# Design review: an antibody Fv against ribosome hibernation-promoting factor

The target is ribosome hibernation-promoting factor, HPF/YfiA family, from Betaproteobacteria; the sequence may be one domain of it: MMQLDIQTNGFSITEGIRHYTTQRMQFALDRNDGQIIHARVSLADINGPRGGIDKRCQINLALVGQNNIVIEDTEADLYVAIDRASGRCERTLVRRLERLRQHSHDSATIKLADEE

Starting antibody Fv, VH then VL, with residues numbered sequentially along each chain: VH: DVQLQESGPSLVKPSQTLSLTCSVTGDSISKRYWSWIRKFPGNRLEYMGYVYSNGSTNYNPSLKSRISITRDTSKNQYYLDLNSVTTEDTATYYCANWILRYWGQGTLVTVSA VL: DIVLTQSPATLSVTPGNSVSLSCRASQSIFLALHWYQQKSHESPRLLIKFVKSLLSGIPSRFSGSGSGTDFTLSINSVETEDFGMYFCQQSYIYDKTFGGGTKLEIK

A model of the two together, with the target as the first chain:
């Protein structure tokens, strides 16, 4: 499921930010959404108008039968935060799915190790 | 893998509506975004717009008064309607997913009297 | 509209040599730049997403660089299967646009 929940804190989302976030997440999840219940992206301006420039992007993927994947990146530029968080999300998702495939194969083929 | 295939007439007369179907296999069109793109003679590519499975759309502003993209999730198909065509709409039409990773084979549509 | 200008329009190369293809955007598009290959009678094929991320199955001789307005696709040691059209495409805004293309042909 590629339905995306984008939430903002401390500012109003623009169509530009919505589009870029959606684009990045569509690329990051690609065809791997069979294991994903939903995806949430939380965007925040941590310092607000007080002279801070910290923009946070947090990505939460809820997975079937697994702990969530939670990625957080904070940058001076919101688009940079979105870019880096989504890239790490993609890599983490791919690694998680590879481990699941290996564990399923190991369990079905070789039921010898109760280690880990 | 997802596969997309365009179908529809190859010849349309000026002032008529160009109507194409994209059939999707290997994936459900539900909860996803789906695009139409065209390539003119001379190799210029133009993004036409997208539809989301709930019927929401976004269209290229240059086409907004003439374009309609719709879907039928029960048939796993989505559609392009382009009204009031002229010879300048002669192109190869492609369907693709929203990020433009998976493309159909393309279908040439000629607009000619 | 965001205009993408590709240069050169045609690039002739002997297989084994390396080439670089240019794409320039009319305004900053950050990293929202993607590269496609289209061979005769085929659909476009996505090679590189977000400037430098190669898609699975794309040979490592392809690489991308740039940011903002200036972007480059590089092919190290061109092979005969690489000849065809190359397009850049921006997704920074909803109104996605493509460059005019570079034809890579055998010298």
């Amino acid at each position: 499921m590629m339905q995306l929940d984008i939430q903002t804190n401390g500012f109003s989302i623009t169509e530009g930010i919505r589009h870029y976030t959606t684009q990045r997440m569509q690329f990051a999840l690609d065809r791997n959404d069979g294991q994903i219940i939903h995806a949430r992206v939380s965007l925040a301006d941590i310092n607000g108008p007080r002279g801070g420039i910290d923009k946070r992007c947090q990505i939460n993927l809820a997975l079937v039968g697994q702990n969530n994947i939670v990625i957080e990146d904070t940058e001076a530029d919101l688009y940079v935060a979105i870019d880096r968080a989504s890239g790490r999300c993609e890599r983490t998702l791919v690694r998680r799915l590879e481990r699941l495939r290996q564990h399923s194969h190991d369990s079905a083929t070789i039921k010898l190790a109760d280690e880990e | 893998d997802v596969q997309l295939q365009e179908s529809g007439p190859s010849l349309v007369k000026p002032s008529q509506t160009l109507s194409l179907t994209c059939s999707v296999t290997g994936d459900s069109i539900s909860k996803r975004y789906w695009s139409w793109i065209r390539k003119f003679p001379g190799n210029r590519l133009e993004y036409m717009g997208y539809v989301y499975s709930n019927g929401s759309t976004n269209y290229n502003p240059s086409l907004k008064s003439r374009i309609s993209i719709t879907r039928d999730t029960s048939k796993n198909q989505y559609y392009l309607d382009l009204n009031s065509v002229t010879t300048e709409d002669t192109a190869t039409y492609y369907c693709a997913n929203w990020i433009l990773r998976y493309w159909g084979q393309g279908t040439l549509v000629t607009v000619s009297a | 509209d965001i205009v993408l200008t590709q240069s050169p329009a045609t690039l002739s190369v002997t297989p084994g040599n390396s080439v670089s293809l240019s794409c320039r955007a009319s305004q900053s598009i950050f990293l929202a730049l993607h590269w496609y290959q289209q061979k005769s009678h085929e659909s476009p094929r996505l090679l590189i997403k977000f400037v430098k991320s190669l898609l699975s199955g794309i040979p490592s001789r392809f690489s991308g660089s740039g940011s903002g307005t200036d972007f480059t696709l590089s092919i190290n040691s061109v092979e005969t299967e690489d000849f065809g059209m190359y397009f850049c495409q921006q997704s920074y805004i909803y109104d996605k646009t493509f460059g005019g293309g570079t034809k890579l042909e055998i010298k």

Every structure and every outcome below is computed; none is a laboratory measurement.

1. The first design carries VH R101N + VL F50Y. It is predicted to be severely harmful, so the starting design remains the best design so far. VH R101, in CDR-H3, forms a salt bridge with target D30. VL F50, in CDR-L2, packs against target Y20, R24 and F27. The model finds no reliable binding arrangement for the new pair, so there are no new contacts to compare. Asparagine has no charge with which to keep the salt bridge, which may contribute. Tyrosine stays aromatic but adds a polar hydroxyl to a greasy contact. The two effects cannot be separated here.

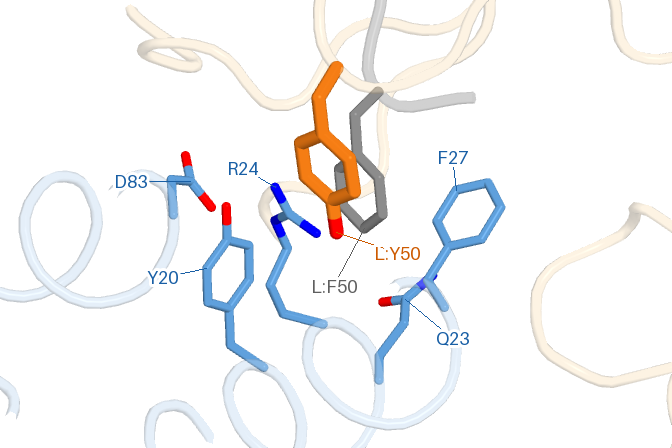
VL F50Y beside target Y20, Q23, R24, F27 and D83, with the old side chain gray, the new one orange and the target's residues blue. Dashes in these pictures mark polar contacts in a single prediction; the text counts only contacts that most of the models share.

2. Next come VH I99F + VL F50M + VL Y92I, again on the starting design. This is a far poorer predicted binder, and none of the three is carried forward. VH I99, in CDR-H3, packs on target Q26 and F27, while VL F50 covers Y20, R24 and F27. VL Y92, in CDR-L3, only grazes H19 and Y79. Once more the model settles on no dependable pose. All three replacements are hydrophobic, so loss of greasy character is not an obvious explanation, and the contacts do not show which substitution matters most.

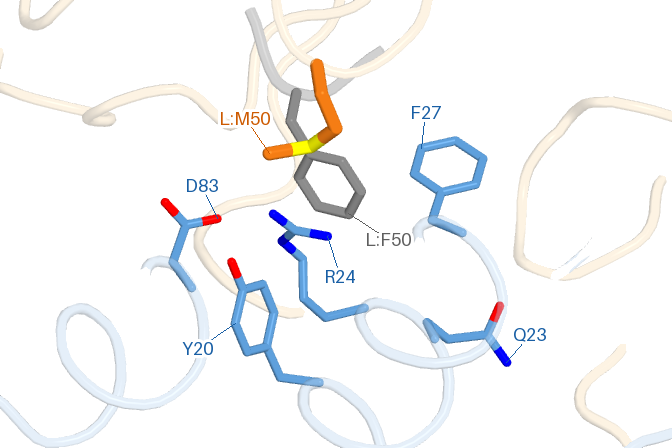
VL F50M beside target Y20, Q23, R24, F27 and D83.

3. This design combines VH R101K + VL S91G + VL Y92F. It ranks higher than the starting design and becomes the best design so far, with all three substitutions kept. VH K101 retains the salt bridge to target D30 and also packs on it. VL G91, in CDR-L3, keeps its backbone hydrogen bond to target H19 and gains one to Q23, in place of the serine's packing on Q23. VL F92 still makes only slight contact with H19 and Y79. VL H34, which is unchanged, gains a hydrogen bond to Q23. A likely inference is that lysine suits D30 because it preserves the positive charge, but the gain belongs to the trio and cannot be divided.

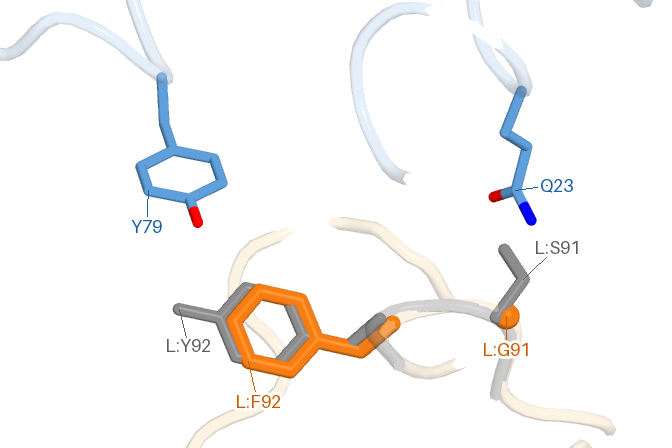
VL S91G and VL Y92F beside target Q23 and Y79.

4. A single substitution follows, VL Y94E. It is predicted to be helpful, and the best design so far now includes it. The residue sits in CDR-L3, where the tyrosine packs on target H19, and the glutamate packs there too. With the listed contact unchanged, the contacts do not account for the improvement. Glutamate brings a negative charge close to target E15, which would ordinarily count against it. Because nothing else changes, the predicted gain can be assigned to this position even though its cause stays open.

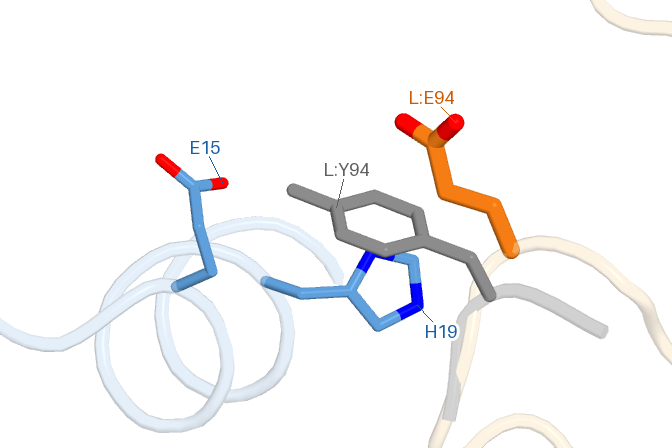
VL Y94E beside target E15 and H19.

5. Here the substitutions are VH I99R + VH K101D + VL L31I. The design ranks far lower, and the best design so far is unchanged. In that best design, VH I99 packs on target Q26 and F27, VH K101 pairs with D30, and VL L31, in CDR-L1, lightly touches Y20, R24 and D83. The new design yields no trustworthy pose. One plausible reason is charge: aspartate at VH 101 would set a negative side chain against negative D30. The arginine at VH 99 and the isoleucine at VL 31 arrive with it, so the blame cannot be apportioned.

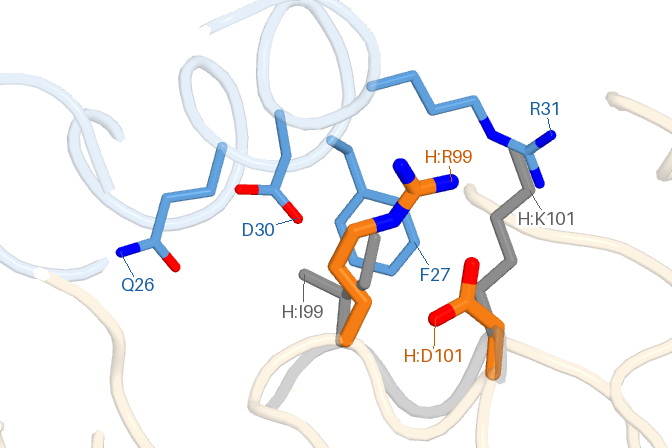
VH I99R and VH K101D beside target Q26, F27, D30 and R31.

6. VH R32G + VL F30T are tried together. The pair is a poorer predicted binder and is not kept. VH R32, in CDR-H1, forms a salt bridge with target D33; glycine has no side chain to replace it and makes only faint contact with M1. VL F30, in CDR-L1, packs on target Y79, whereas threonine just brushes Y20. Elsewhere, VH I99 gains packing on D30 as VH K101 loses it. Losing the charge pair with D33 probably hurts, though the smaller VL side chain may hurt as well.

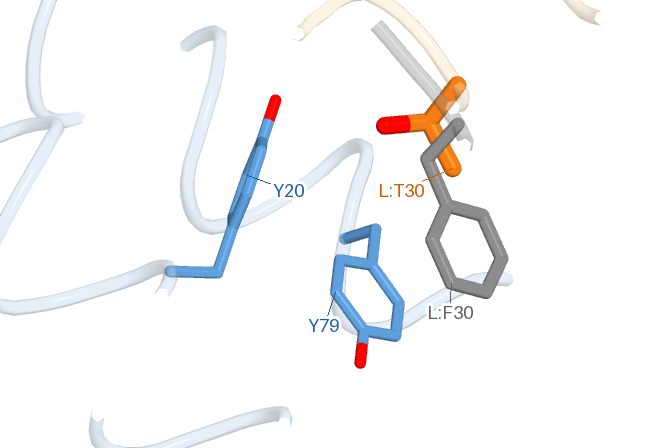
VL F30T beside target Y20 and Y79.

7. The next design has VH K31R + VL F50T + VL I93V. Its predicted rank falls a long way, and the best design so far stands. VH K31, in CDR-H1, shares a backbone-to-backbone hydrogen bond with target M1, which the arginine version loses. VL F50 packs on Y20, Q23, R24 and F27; threonine keeps only R24. VL V93, in CDR-L3, gains a backbone hydrogen bond to H19, but VL G91 loses its own to Q23. The small, partly polar threonine probably fills the greasy site poorly, although three substitutions share the result.

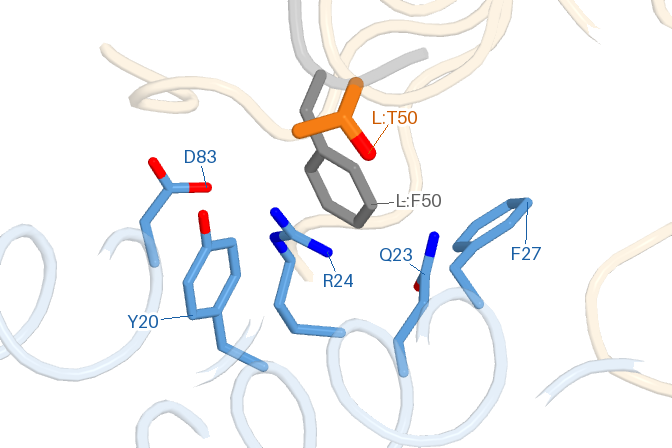
VL F50T beside target Y20, Q23, R24, F27 and D83.

8. VL F30R + VL I93T form the next pair. This is a better predicted binder; both substitutions are carried forward in the new best design so far. VL R30 keeps the phenylalanine's packing on target Y79 and adds a salt bridge with D77. VL T93, like the isoleucine before it, makes slight contact with H19. Nearby, VL F92 now packs on Y20 while VL A32 no longer does. The opposite charges of R30 and D77 offer a reasonable explanation, but the contribution of I93T remains unknown.

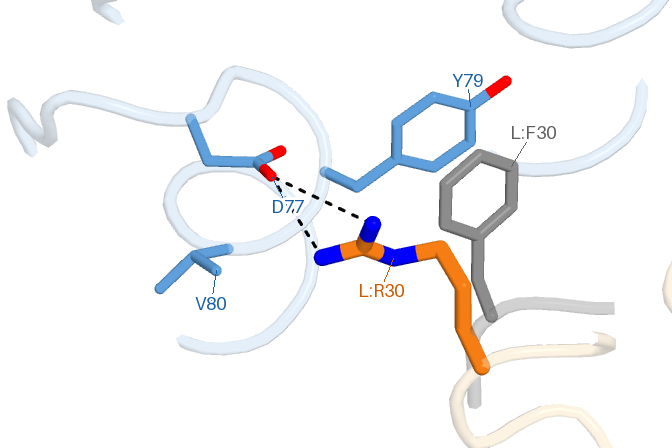
VL F30R beside target D77, Y79 and V80.

9. VH I99A is tested alone. It is predicted to be strongly harmful, and isoleucine stays. The residue lies in CDR-H3 against target Q26 and F27, and alanine still packs on both. VL L46 even gains packing on F27. The list of contacts therefore hides the loss; the likely reason is size, since alanine offers much less hydrophobic surface than isoleucine. As a single substitution, this ties the large predicted penalty directly to VH 99.

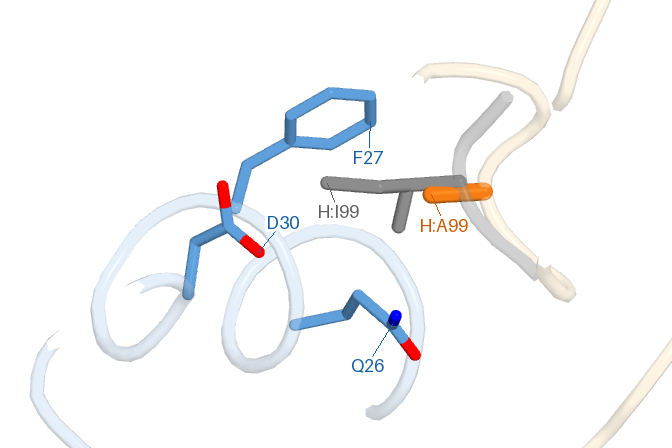
VH I99A beside target Q26, F27 and D30.

10. VL L31S is also made alone. It ranks about level with the best design so far, which is left as it was. Leucine at this CDR-L1 position lightly touches target Y20, R24 and D83. Serine forms hydrogen bonds to all three, and VL A32 gains packing on Y20. On paper that looks like an improvement, yet the prediction barely moves. The new polar contacts may simply offset the loss of hydrophobic surface.

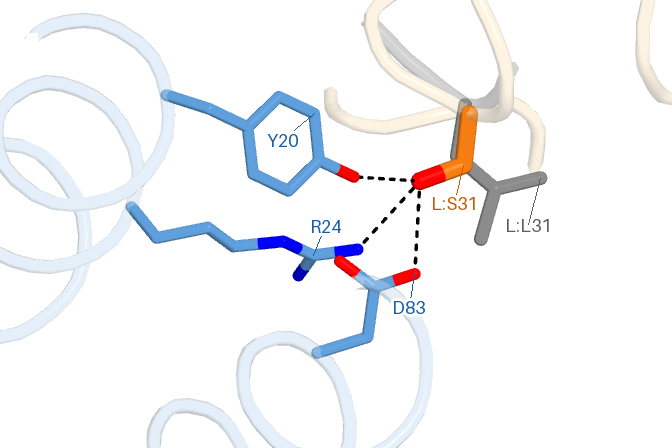
VL L31S beside target Y20, R24 and D83.

11. This design brings together VH R32K + VH I99F + VL H34D. It is a far poorer predicted binder, and all three are dropped. VH K32 still packs on target M1 but loses the arginine's salt bridge with D33. VH F99 exchanges packing on F27 for packing on Q23, keeping Q26. VL H34, in CDR-L1, hydrogen-bonds to Q23 and packs on F27; aspartate holds no steady contact. The salt bridge from VL K49 to target E90 and the hydrogen bond from VH Y102 to D30 disappear too, despite new packing by VL L31, A32 and S53. A small, charged aspartate is probably a poor partner for F27, but the damage is too widespread to pin on one substitution.

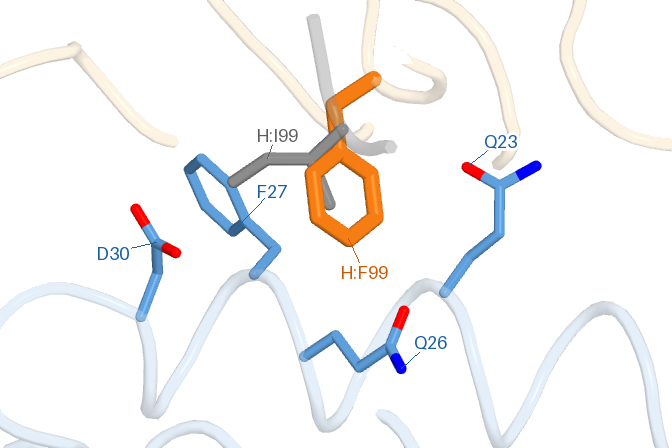
VH I99F beside target Q23, Q26, F27 and D30.

12. The substitutions now are VH Y102E + VL A32L. Together they are predicted to be harmful, and neither is retained. VH Y102, in CDR-H3, hydrogen-bonds to target D30. Glutamate instead pairs with R31 while sitting near D30, which has the same charge. VL L32, in CDR-L1, packs on Y20 and Q23, where alanine had only slight contact. VL R30 gains packing on Y20, and VL F50 loses Q23. Repulsion from D30 may outweigh the new salt bridge, though the added bulk at VL 32 could also contribute.

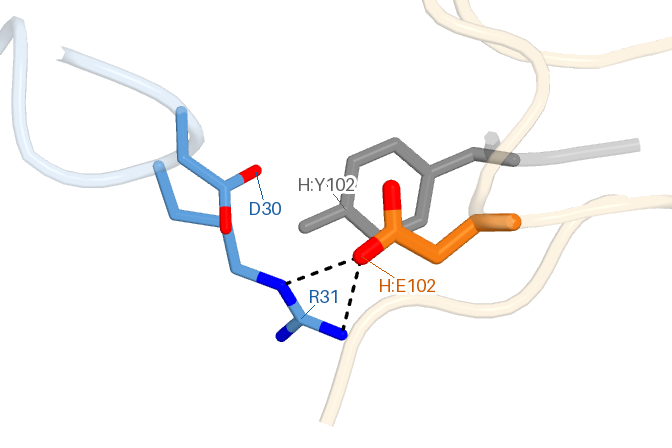
VH Y102E beside target D30 and R31.

13. VH I29V + VL L31S are combined. The prediction is essentially neutral, and the best design so far does not change. VH 29, in CDR-H1, has no steady contact with the target as either isoleucine or valine. VL S31 again forms hydrogen bonds to target Y20, R24 and D83 in place of leucine's light touch. A small change between two hydrophobic residues away from the target would be expected to matter little.

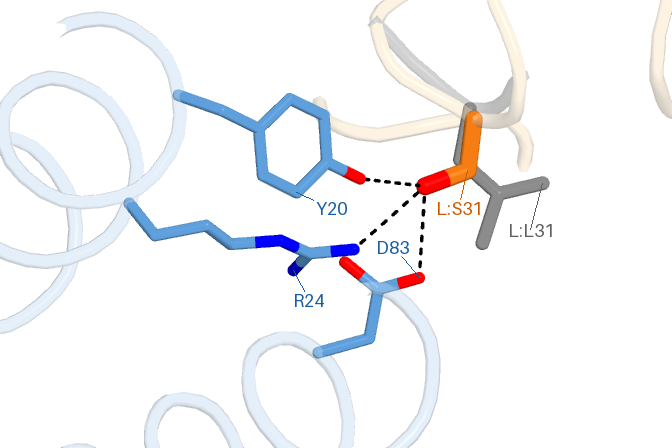
VL L31S, made here alongside VH I29V, beside target Y20, R24 and D83.

14. VL K96M is made alone. It is predicted to be harmless but no improvement, so lysine remains. This CDR-L3 lysine has no steady contact with the target, and methionine only grazes Q23. VL H34 loses its hydrogen bond to Q23 in the new model. Since the ranking hardly shifts, that hydrogen bond may matter less than its presence suggests.

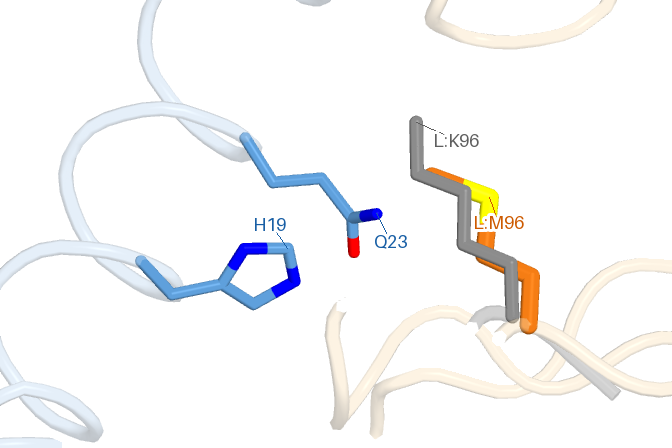
VL K96M beside target H19 and Q23.

15. VH Y102F + VL G91P are introduced together. The design ranks far lower and is set aside. VH F102 has no hydroxyl, loses the hydrogen bond to target D30 and packs on R31. VL P91 keeps a backbone hydrogen bond to H19 but swaps the one to Q23 for packing. VL H34 also loses its hydrogen bond to Q23, while VL L46 gains packing on F27. Lost polar contact is a fair suspicion, but the two positions cannot be judged separately.

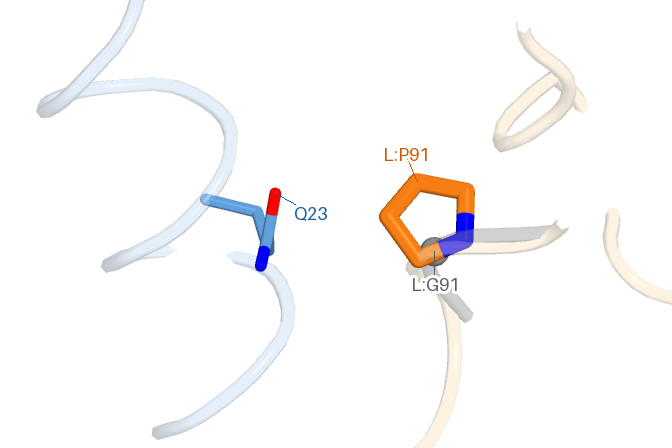
VL G91P beside target Q23.

16. VH W98I + VH I99N + VL E94Q make up this design. It is a poorer predicted binder, and the best design so far is kept. VH W98, in CDR-H3, spreads over target H19, T22, Q23 and Q26; isoleucine reaches only Q26. VH N99 packs on F27 but not Q26. VL Q94 still packs on H19 and removes the like charge near E15, and VL H34 loses its hydrogen bond to Q23. The smaller, less hydrophobic CDR-H3 surface is the likeliest cause, with the share of each substitution unresolved.

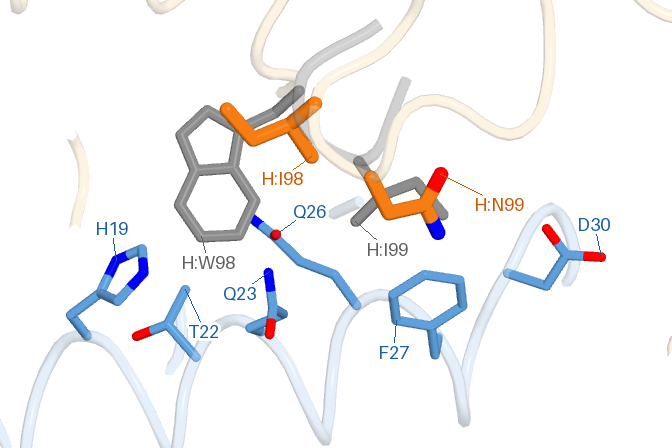
VH W98I and VH I99N beside target H19, T22, Q23, Q26, F27 and D30.

17. VL F50A stands alone. It is predicted to be strongly harmful, and phenylalanine stays. The aromatic ring packs on target Q23, R24 and F27; alanine has no steady contact. VL R30 and VL L31 gain packing on Y20 and D83, and the side chain of VL K49 gains a hydrogen bond to the backbone of F27, but VH Y102 loses its hydrogen bond to D30. Alanine is probably too small to fill the space, and the new contacts do not compensate in the prediction.

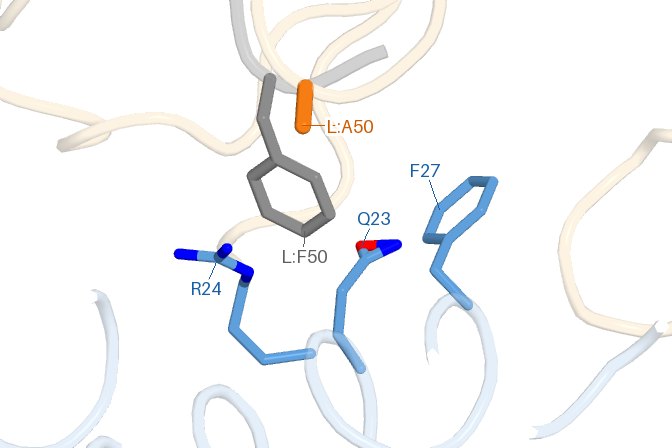
VL F50A beside target Q23, R24 and F27.

18. VL R30G is another single substitution. It ranks lower, and arginine is retained. VL R30 forms a salt bridge with target D77 and packs on Y79, whereas glycine keeps no steady contact. VL A32 gains packing on Y20 as VL F92 loses it. The likely reason is the missing charged side chain, which supports arginine over glycine at this position.

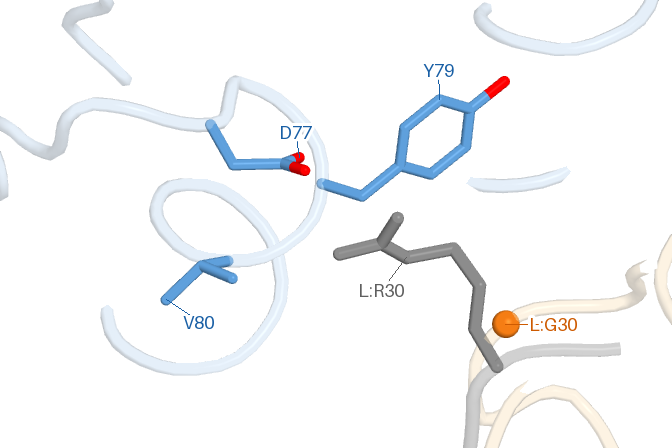
VL R30G beside target D77, Y79 and V80.

The overall best is the design from paragraph 8. It differs from the start by VH R101K and VL F30R + S91G + Y92F + I93T + Y94E, and is predicted to be a far better binder than the starting design.

Final design, VH then VL: VH: DVQLQESGPSLVKPSQTLSLTCSVTGDSISKRYWSWIRKFPGNRLEYMGYVYSNGSTNYNPSLKSRISITRDTSKNQYYLDLNSVTTEDTATYYCANWILKYWGQGTLVTVSA VL: DIVLTQSPATLSVTPGNSVSLSCRASQSIRLALHWYQQKSHESPRLLIKFVKSLLSGIPSRFSGSGSGTDFTLSINSVETEDFGMYFCQQGFTEDKTFGGGTKLEIK

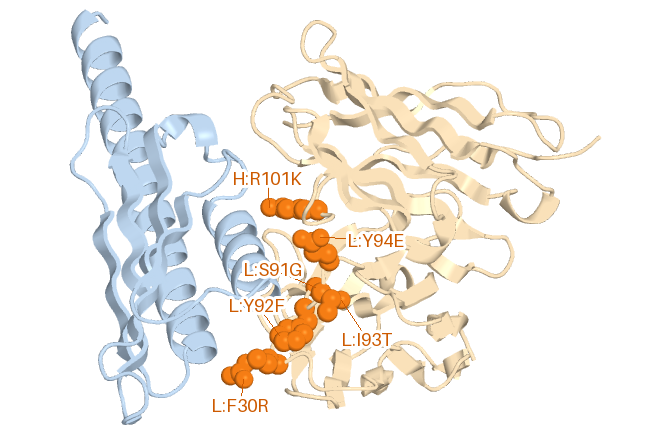
The whole final complex, with the target pale blue, the binder pale orange and the side chains that differ from the start shown as orange spheres.

## What this target wants from a binder

The predictions favor a hydrophobic center with charged partners around it. The firmest lessons come from single substitutions. VL 50 needs a large hydrophobic side chain against target Q23, R24 and F27: alanine alone is strongly harmful, and phenylalanine also outranks designs with tyrosine, methionine or threonine, though those include other changes. VH 99 favors isoleucine against Q26 and F27. Alanine alone is strongly harmful there, while phenylalanine, arginine and asparagine appear only in losing combinations. VH W98 offers broad aromatic contact with H19, T22, Q23 and Q26, and is best preserved, although its replacement is tested only in company.

Around that center, the target's acidic residues favor positive partners. VL R30 suits D77, and its loss to glycine is harmful by itself. VH K101 suits D30, and VH R32 suits D33, but the evidence for both comes from combined changes. Avoid placing a negative charge at VH 101 or VH 102, near D30; this too is a cautious lesson. VH Y102 and VL G91 are sensible to keep for their hydrogen bonds, with the same reservation.

VL E94 is the exception to simple charge matching: it helps by itself despite nearby E15, for reasons the contacts leave unclear. VL 31 and VL 96 tolerate the single changes tried, so they offer freedom but no demonstrated gain. A fuller contact list is not enough: serine at VL 31 adds hydrogen bonds without a better ranking, and alanine at VH 99 keeps its contacts yet ranks far lower.